Mutating a nanobody against the Fe-S cluster assembly protein HesB

The target is HesB from Chloroflexota: MSIEVTDNAKMELLKTLERLSLEDGQYLRLTTPPSWTGPGDFGIVLDTEQDFDTKIEFNEQVVLLINEQLLSQYEKVIFDFKETPEGLSFALDIY

The starting nanobody is: QVQLVESGGGLVQAGGSLRLSCAASGSIYSNNIMGWYRQAPGKERELVAAISTGGSTYYADSVKGRFTISRDNAKNTVYLQMNSLKPEDTAVYYCNFRGYSDDLVLRVSIHYWGKGTPVTVSS

Predicted starting complex, target first:
Amino acid sequence: MSIEVTDNAKMELLKTLERLSLEDGQYLRLTTPPSWTGPGDFGIVLDTEQDFDTKIEFNEQVVLLINEQLLSQYEKVIFDFKETPEGLSFALDIY
Amino acid sequence: QVQLVESGGGLVQAGGSLRLSCAASGSIYSNNIMGWYRQAPGKERELVAAISTGGSTYYADSVKGRFTISRDNAKNTVYLQMNSLKPEDTAVYYCNFRGYSDDLVLRVSIHYWGKGTPVTVSS
Repeated sequence: MSIEVTDNAKMELLKTLERLSLEDGQYLRLTTPPSWTGPGDFGIVLDTEQDFDTKIEFNEQVVLLINEQLLSQYEKVIFDFKETPEGLSFALDIY
Repeated sequence: QVQLVESGGGLVQAGGSLRLSCAASGSIYSNNIMGWYRQAPGKERELVAAISTGGSTYYADSVKGRFTISRDNAKNTVYLQMNSLKPEDTAVYYCNFRGYSDDLVLRVSIHYWGKGTPVTVSS
């Protein structure tokens, strides 16, 4: 187990899902290369559920998918929603 | 996949100087912010200084005029020159690398942390 998704992040993800009005079967996914094609090591994409996904839930709703392969790559990662020097934001802290 | 390696910490007498270095390697974001946080025993981690790839800097009020942050973009290395050190500067100093994902759906701030380098300032 290598990633923690805080309650603050789960709450804000739920609010985000309400705003996005996703179609049935679509979820937010935390991903890494090669599936992530943007800059850096991490991104959030829309995707369908896949084998070996861990479902992160808040209030009995799935708010985020994380594949087990991603979980195995890191010793400690915290996904939060918090004050940063640039303002209030989703943040991944990678130790 | 960003790894951070700090160096330059140690024991120094009040009024002395130290220079911290932090080298970043791996999947480097083209626009990023590197900097230093510190944490004294029993206190929360605090931002000390930060510098963007474009050269914009930030300093905590407690260190302005005494500390200077700089970076070498070709080496992805940030430096903290700490002058006129005081016992209250005693802490573990952590290198921090910040970037952002492209916002296809959500913007996420990505923070990489070093393991820390201890600094002790004796009176």

The site centres on a HesB strand running from Ser89 to Tyr95. The nanobody's third binding loop, CDR3, and the framework residue just after it pair with this strand through backbone hydrogen bonds. Nearby, HesB offers a largely hydrophobic patch formed by Thr16, Ile44 and Phe90, a loop carrying Pro39 to Phe42, and another carrying Thr84 to Glu86.

All structures and binding outcomes here come from computation, and none has been measured. Each round makes one mutation in the parent sequence, meaning the best design so far. Residues are numbered sequentially along each chain, without an antibody numbering scheme.

1. Q: What happens when the nanobody's Ser109, in CDR3, changes to Val?

A: The mutation is predicted to be very damaging. Ser109 pairs its backbone with HesB's Phe90 and Leu92, whereas the variant cannot be placed reliably on the target. Valine normally suits strands and can make the same backbone bonds, so the contacts do not explain the loss.

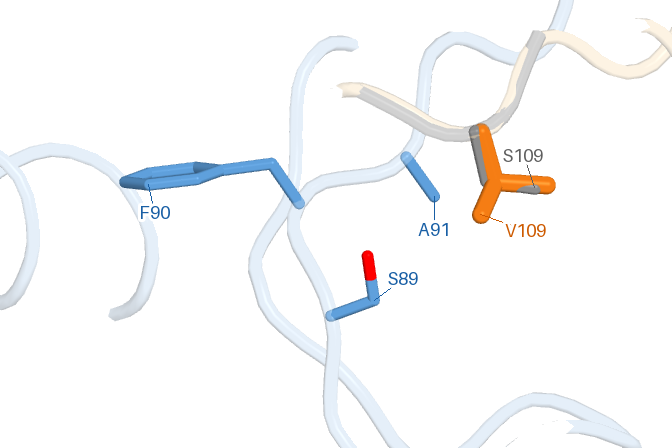
Ser109 to Val beside HesB's Ser89, Phe90 and Ala91, with the old side chain gray, the new one orange and target residues blue. Only one of the repeated predictions is pictured each time, with dashes for its possible hydrogen bonds; the discussion ignores those that don't recur across predictions.

2. Q: How does Leu106 to Tyr, earlier in CDR3, fare?

A: It underperforms badly in silico. Leu106 rests against HesB's Thr16, Ile44 and Phe90, and with tyrosine no dependable complex emerges. This patch may suit a compact aliphatic group better than a rigid ring.

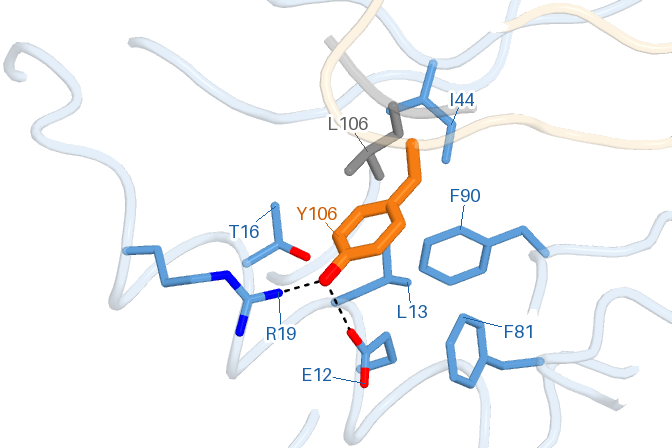
Leu106 to Tyr, with target residues including Leu13, Thr16, Ile44 and Phe90.

3. Q: What about Leu106 to His?

A: This variant is far less likely to bind, by the model. Leucine's packing again gives way to an uncertain placement. Histidine is smaller than tyrosine, which suggests that shape and polarity matter here as well as size.

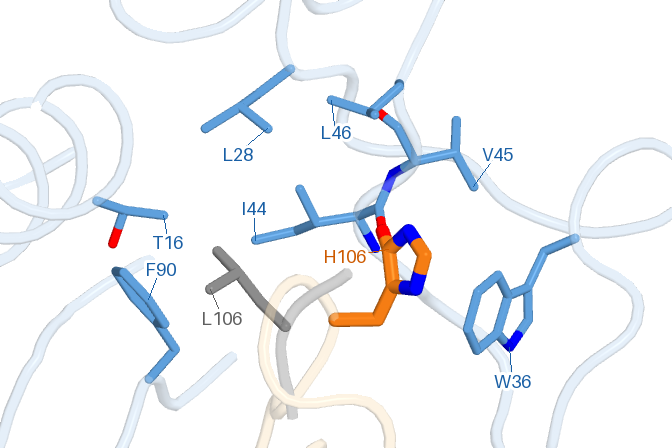
Leu106 to His, shown with HesB's Thr16, Leu28, Ile44 and Phe90.

4. Q: What does Tyr112 to Ser do at the end of CDR3?

A: The modelled interaction gets much weaker. Tyr112 hydrogen-bonds to the target's Asp41 and lies against both Asp41 and Ile94. The variant has no trustworthy bound structure, but serine is probably too short to do either job.

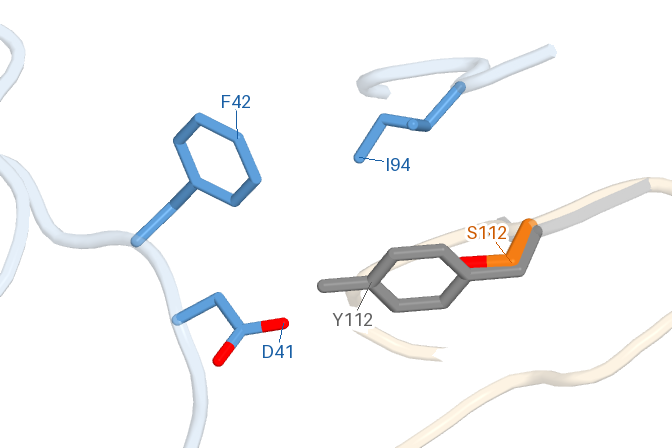
Tyr112 to Ser, laid onto the earlier design's pose beside HesB's Asp41, Phe42 and Ile94.

5. Q: How does the design respond to Ser101 to Trp in CDR3?

A: It underperforms in silico. Ser101 only grazes HesB's Trp36, Pro39, Phe42 and Gly43, and the model cannot settle on a position for the mutant. Light contact need not mean spare room, and an indole ring may simply not fit.

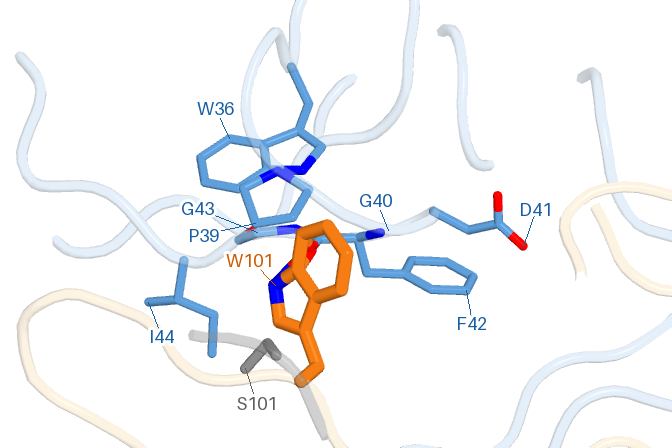
Ser101 to Trp near HesB's Trp36 and the stretch from Pro39 to Ile44.

6. Q: What comes of Asp102 to Met, one position along?

A: The change is predicted to be severely damaging. Asp102 sits against the target's Pro39, while the methionine variant yields no convincing complex. A nonpolar side chain would seem a reasonable partner for proline, so that contact leaves the result unexplained.

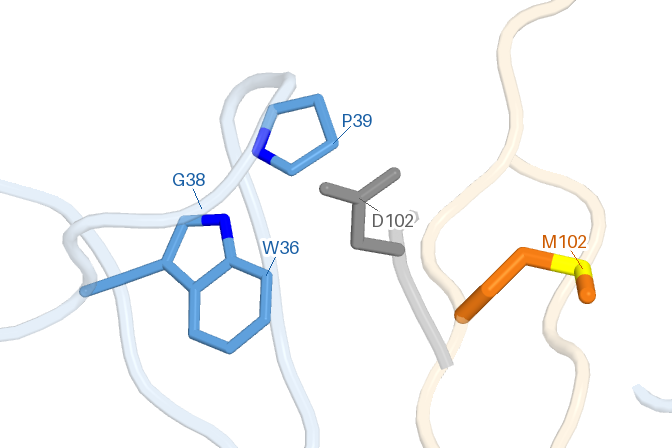
Asp102 to Met with HesB's Trp36, Gly38 and Pro39.

7. Q: And Asp102 to Trp?

A: By the model, binding becomes much less likely, and the starting design remains the parent sequence. Aromatic rings often stack on proline, yet no reliable arrangement replaces aspartate's contact with HesB's Pro39. Both replacements are larger and uncharged, so the loop may depend on a short or charged residue here.

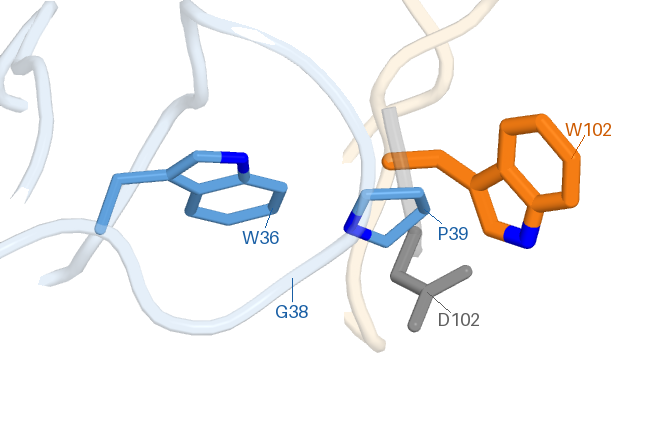
Asp102 to Trp with HesB's Trp36, Gly38 and Pro39.

8. Q: What is the effect of Ile110 to Met in CDR3?

A: It is predicted to be tolerated, with no gain, so the parent sequence stays. Methionine keeps isoleucine's contacts with HesB's Phe42 and Leu92 and also reaches Ile94, while the nanobody's Leu47 loses touch with target Pro85. Either hydrophobic side chain seems able to cover this nonpolar surface.

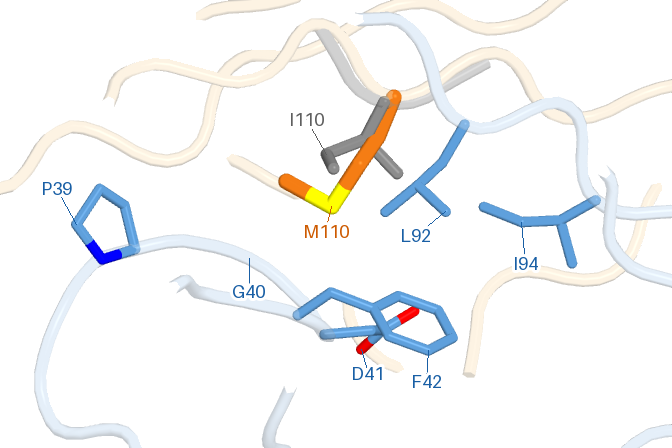
Ile110 to Met, with target residues including Phe42, Leu92 and Ile94.

9. Q: How does Gly99 to Val, near the start of CDR3, fare?

A: It outperforms in silico and becomes the parent sequence. Glycine has no lasting target contact, whereas valine brushes HesB's Pro39 and Gly40. The nanobody's Tyr29 shifts its hydrogen bond from the backbone of target Asp41 to that of Gly40, its Tyr112 gains one to the Asp41 backbone, and its His111 leaves target Thr84. Since valine's own contact is light, it may help partly by stiffening the loop.

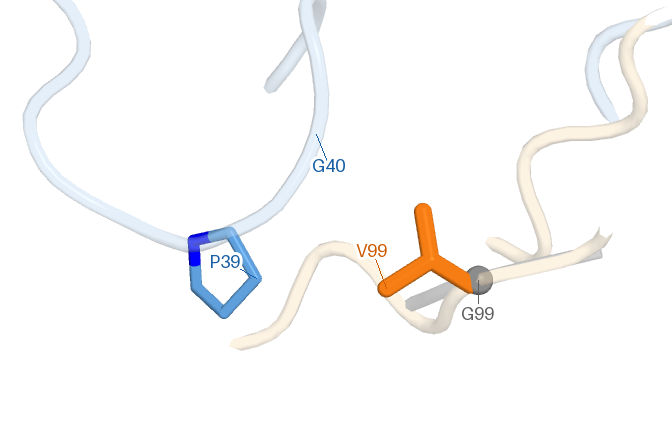
Gly99 to Val beside HesB's Pro39 and Gly40.

10. Q: What happens with Ser101 to Ala?

A: The modelled interaction is essentially unchanged, and serine stays. In the current parent sequence, Ser101 hydrogen-bonds to HesB's Trp36 and to the backbone of Pro39 and Phe42. Alanine gives up these bonds and simply leans on Trp36. Taken with round 5, this suggests that small size matters more than the hydroxyl.

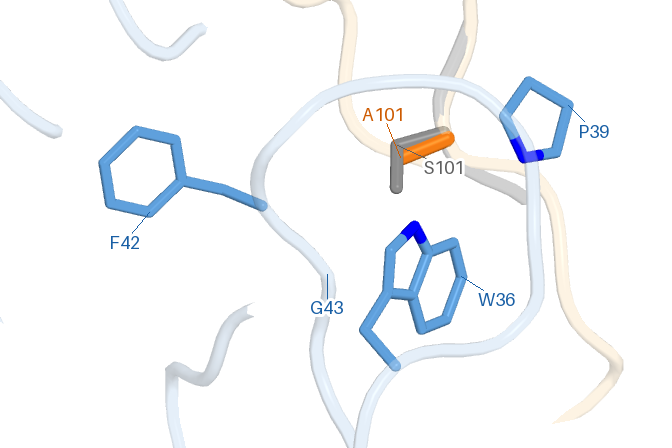
Ser101 to Ala among HesB's Trp36, Pro39, Phe42 and Gly43.

11. Q: What does His111 to Asn do in CDR3?

A: The mutation is predicted to be advantageous and is carried forward alongside Val99. Asparagine preserves the backbone pairing with HesB's Leu92 and Ile94 and the contact with Asp93, and it adds a hydrogen bond to the Leu92 backbone. Its short amide plausibly reinforces the paired strands, although the nanobody's Tyr112 loses its bond to the backbone of target Asp41.

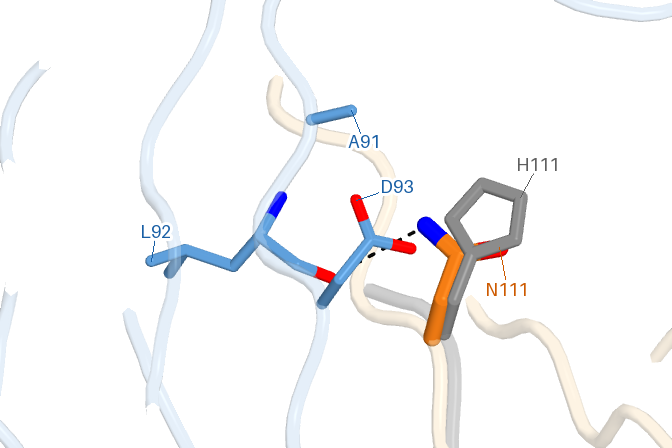
His111 to Asn alongside HesB's Ala91, Leu92 and Asp93.

12. Q: How does this parent sequence respond to Ser109 to Tyr?

A: The modelled interaction gets far weaker. The backbone bonds to HesB's Phe90 and Leu92 survive, and tyrosine adds contacts with Thr84, Glu86 and Ser89, including a hydrogen bond to Glu86. Extra contacts are no guarantee of improvement: the ring may crowd this target loop.

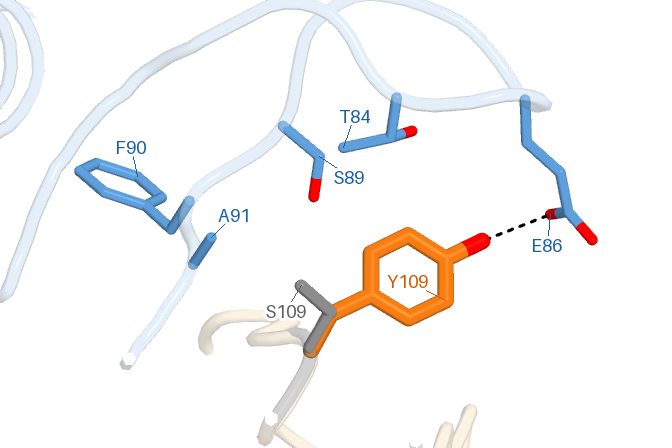
Ser109 to Tyr with HesB's Thr84, Glu86 and Ser89 to Ala91.

13. Q: What comes of Tyr100 to Ser in CDR3?

A: The variant is about as likely to bind as the parent sequence, by the model, and is not kept. Tyrosine lies against HesB's Glu86 and hydrogen-bonds to it, while serine only skims Pro39. The tyrosine's contacts apparently bring little net benefit, perhaps because water can satisfy the glutamate equally well.

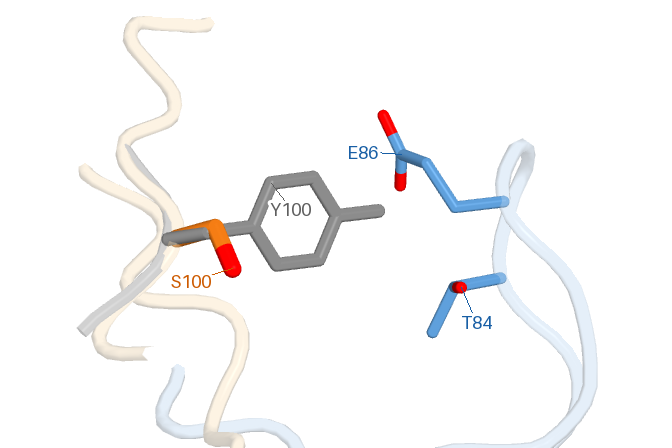
Tyr100 to Ser, shown with HesB's Thr84 and Glu86.

14. Q: What is the effect of Leu106 to Trp?

A: It underperforms in silico. Tryptophan retains leucine's contacts with HesB's Thr16, Ile44 and Phe90 and extends to Leu20 and Leu28, and the backbone of the nanobody's Arg107 gains a bond to target Ser89. However, the nanobody's Asp103, Val105 and Val108 lose their respective contacts with target Trp36, Leu46 and Phe79. The large ring seems to fit at the expense of the surrounding loop.

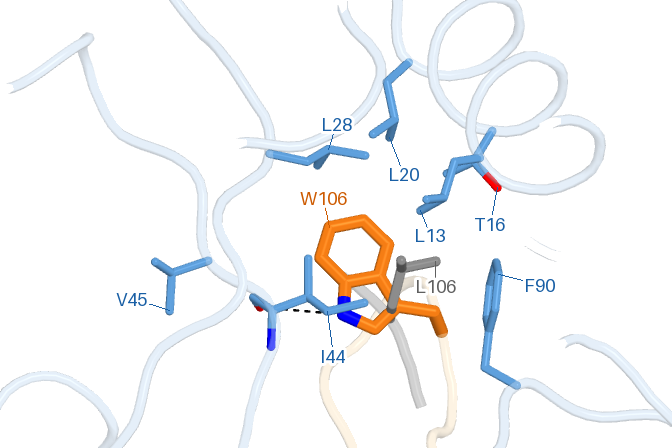
Leu106 to Trp, with target residues including Thr16, Leu20, Leu28, Ile44 and Phe90.

15. Q: What about Ser109 to His?

A: This mutation is predicted to be highly damaging. Histidine keeps the backbone pairing with HesB's Phe90 and Leu92 and meets Thr84, Glu86 and Ala91, but the nanobody's Asn111 loses its added bond to Leu92. As with tyrosine, a ring appears too bulky for this spot.

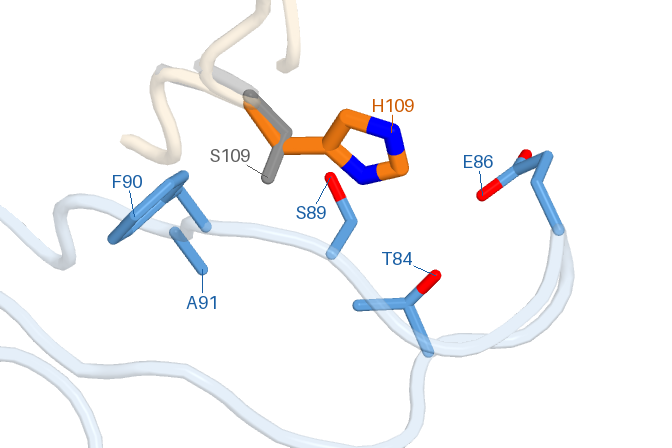
Ser109 to His with HesB's Thr84, Glu86 and Ser89 to Ala91.

16. Q: How does Arg98 to Leu, at the base of CDR3, fare?

A: The variant is less likely to bind, by the model. Leucine still touches HesB's Pro85 but cannot reproduce arginine's salt bridge to Glu86. New hydrogen bonds form from the nanobody's Tyr100 to target Thr84 and the Glu86 backbone, and from its Ser101 to the Pro39 backbone. They apparently do not make up for the lost charge pair.

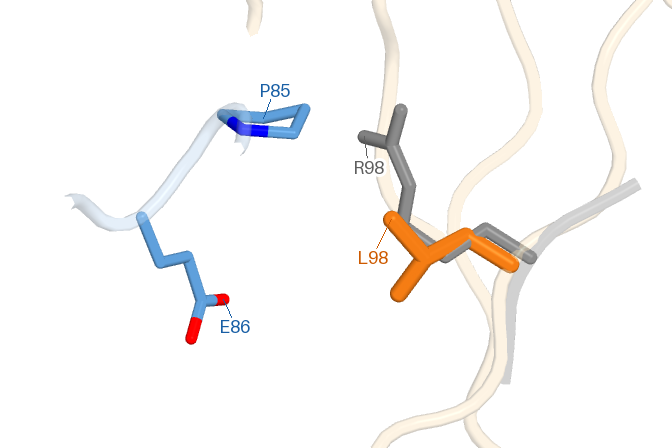
Arg98 to Leu beside HesB's Pro85 and Glu86.

17. Q: What happens with Tyr100 to Ile?

A: The modelled interaction gets stronger, and this variant becomes the parent sequence. Isoleucine stays against HesB's Glu86 without tyrosine's hydrogen bond, and the nanobody's Tyr112 stops packing against target Asp41. The contacts alone do not explain the gain. One possibility is that a branched side chain steadies the loop better than tyrosine or serine.

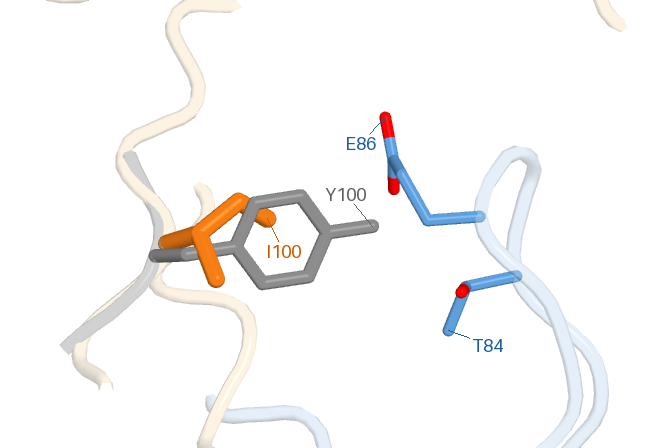
Tyr100 to Ile, shown with HesB's Thr84 and Glu86.

18. Q: What does Ser109 to Val do in the current parent sequence?

A: It is predicted to be tolerated, though no better, so serine stays. The backbone bonds to HesB's Phe90 and Leu92 hold, while serine's contact with Ala91 goes. The nanobody's Arg98 gains packing against target Glu86, and its Ile110 loses packing against Leu92. The same mutation is very costly in round 1, so the intervening mutations may have made the interface more forgiving.

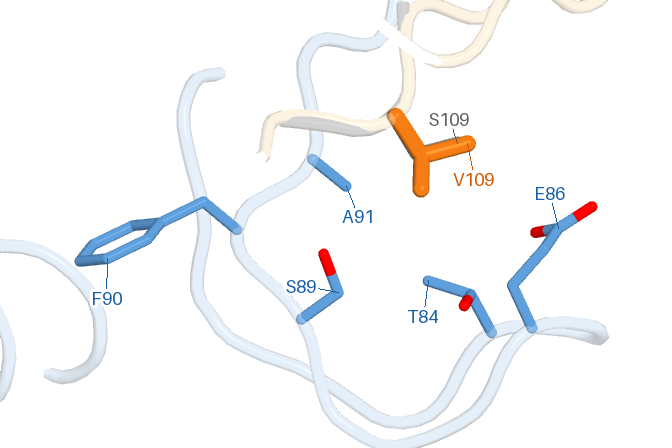
Ser109 to Val with HesB's Thr84, Glu86 and Ser89 to Ala91.

19. Q: What is the effect of Tyr29 to Ser in CDR1, the first binding loop?

A: The variant performs on a par with the parent sequence in silico and is not adopted. Tyrosine covers HesB's Pro39 and Gly40, whereas serine makes only glancing contact with Gly40. The ring seems dispensable, possibly because the nanobody's Val99 meets the same residues.

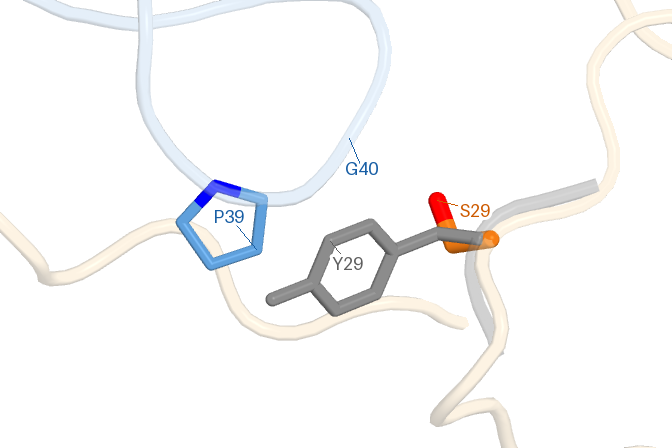
Tyr29 to Ser beside HesB's Pro39 and Gly40.

The best design overall comes from round 17 and combines Gly99 to Val, Tyr100 to Ile and His111 to Asn. It far outperforms the starting nanobody in silico, and its interface is predicted with confidence.

Its sequence is: QVQLVESGGGLVQAGGSLRLSCAASGSIYSNNIMGWYRQAPGKERELVAAISTGGSTYYADSVKGRFTISRDNAKNTVYLQMNSLKPEDTAVYYCNFRVISDDLVLRVSINYWGKGTPVTVSS

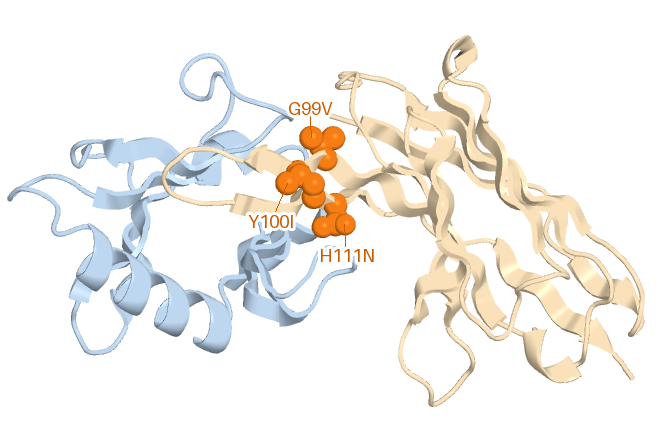
The whole final complex, with HesB pale blue, the nanobody pale orange and the mutated side chains Val99, Ile100 and Asn111 as orange spheres.

For this target, the predictions favor a binder that pairs a strand, here residues 109 to 113, with the backbone of HesB's Phe90, Leu92 and Ile94. Along that binder strand, they favor a small residue at 109, a hydrophobic one such as Ile or Met at 110, Asn at 111 and Tyr at 112, where it reaches target Asp41. The nanobody's Val108 and Trp113 also line the target strand, and its Lys115 forms a salt bridge with target Glu75, but no round tests these.

Elsewhere in CDR3, the model prefers Leu106 on the hydrophobic patch, Arg98 opposite HesB's Glu86, branched aliphatic residues at 99 and 100, a small residue at 101 and Asp at 102. It disfavors rings at 106 and 109, even when they add contacts, along with bulky replacements at 101 and 102, trimming Tyr112 to Ser, and giving up the salt bridge at 98.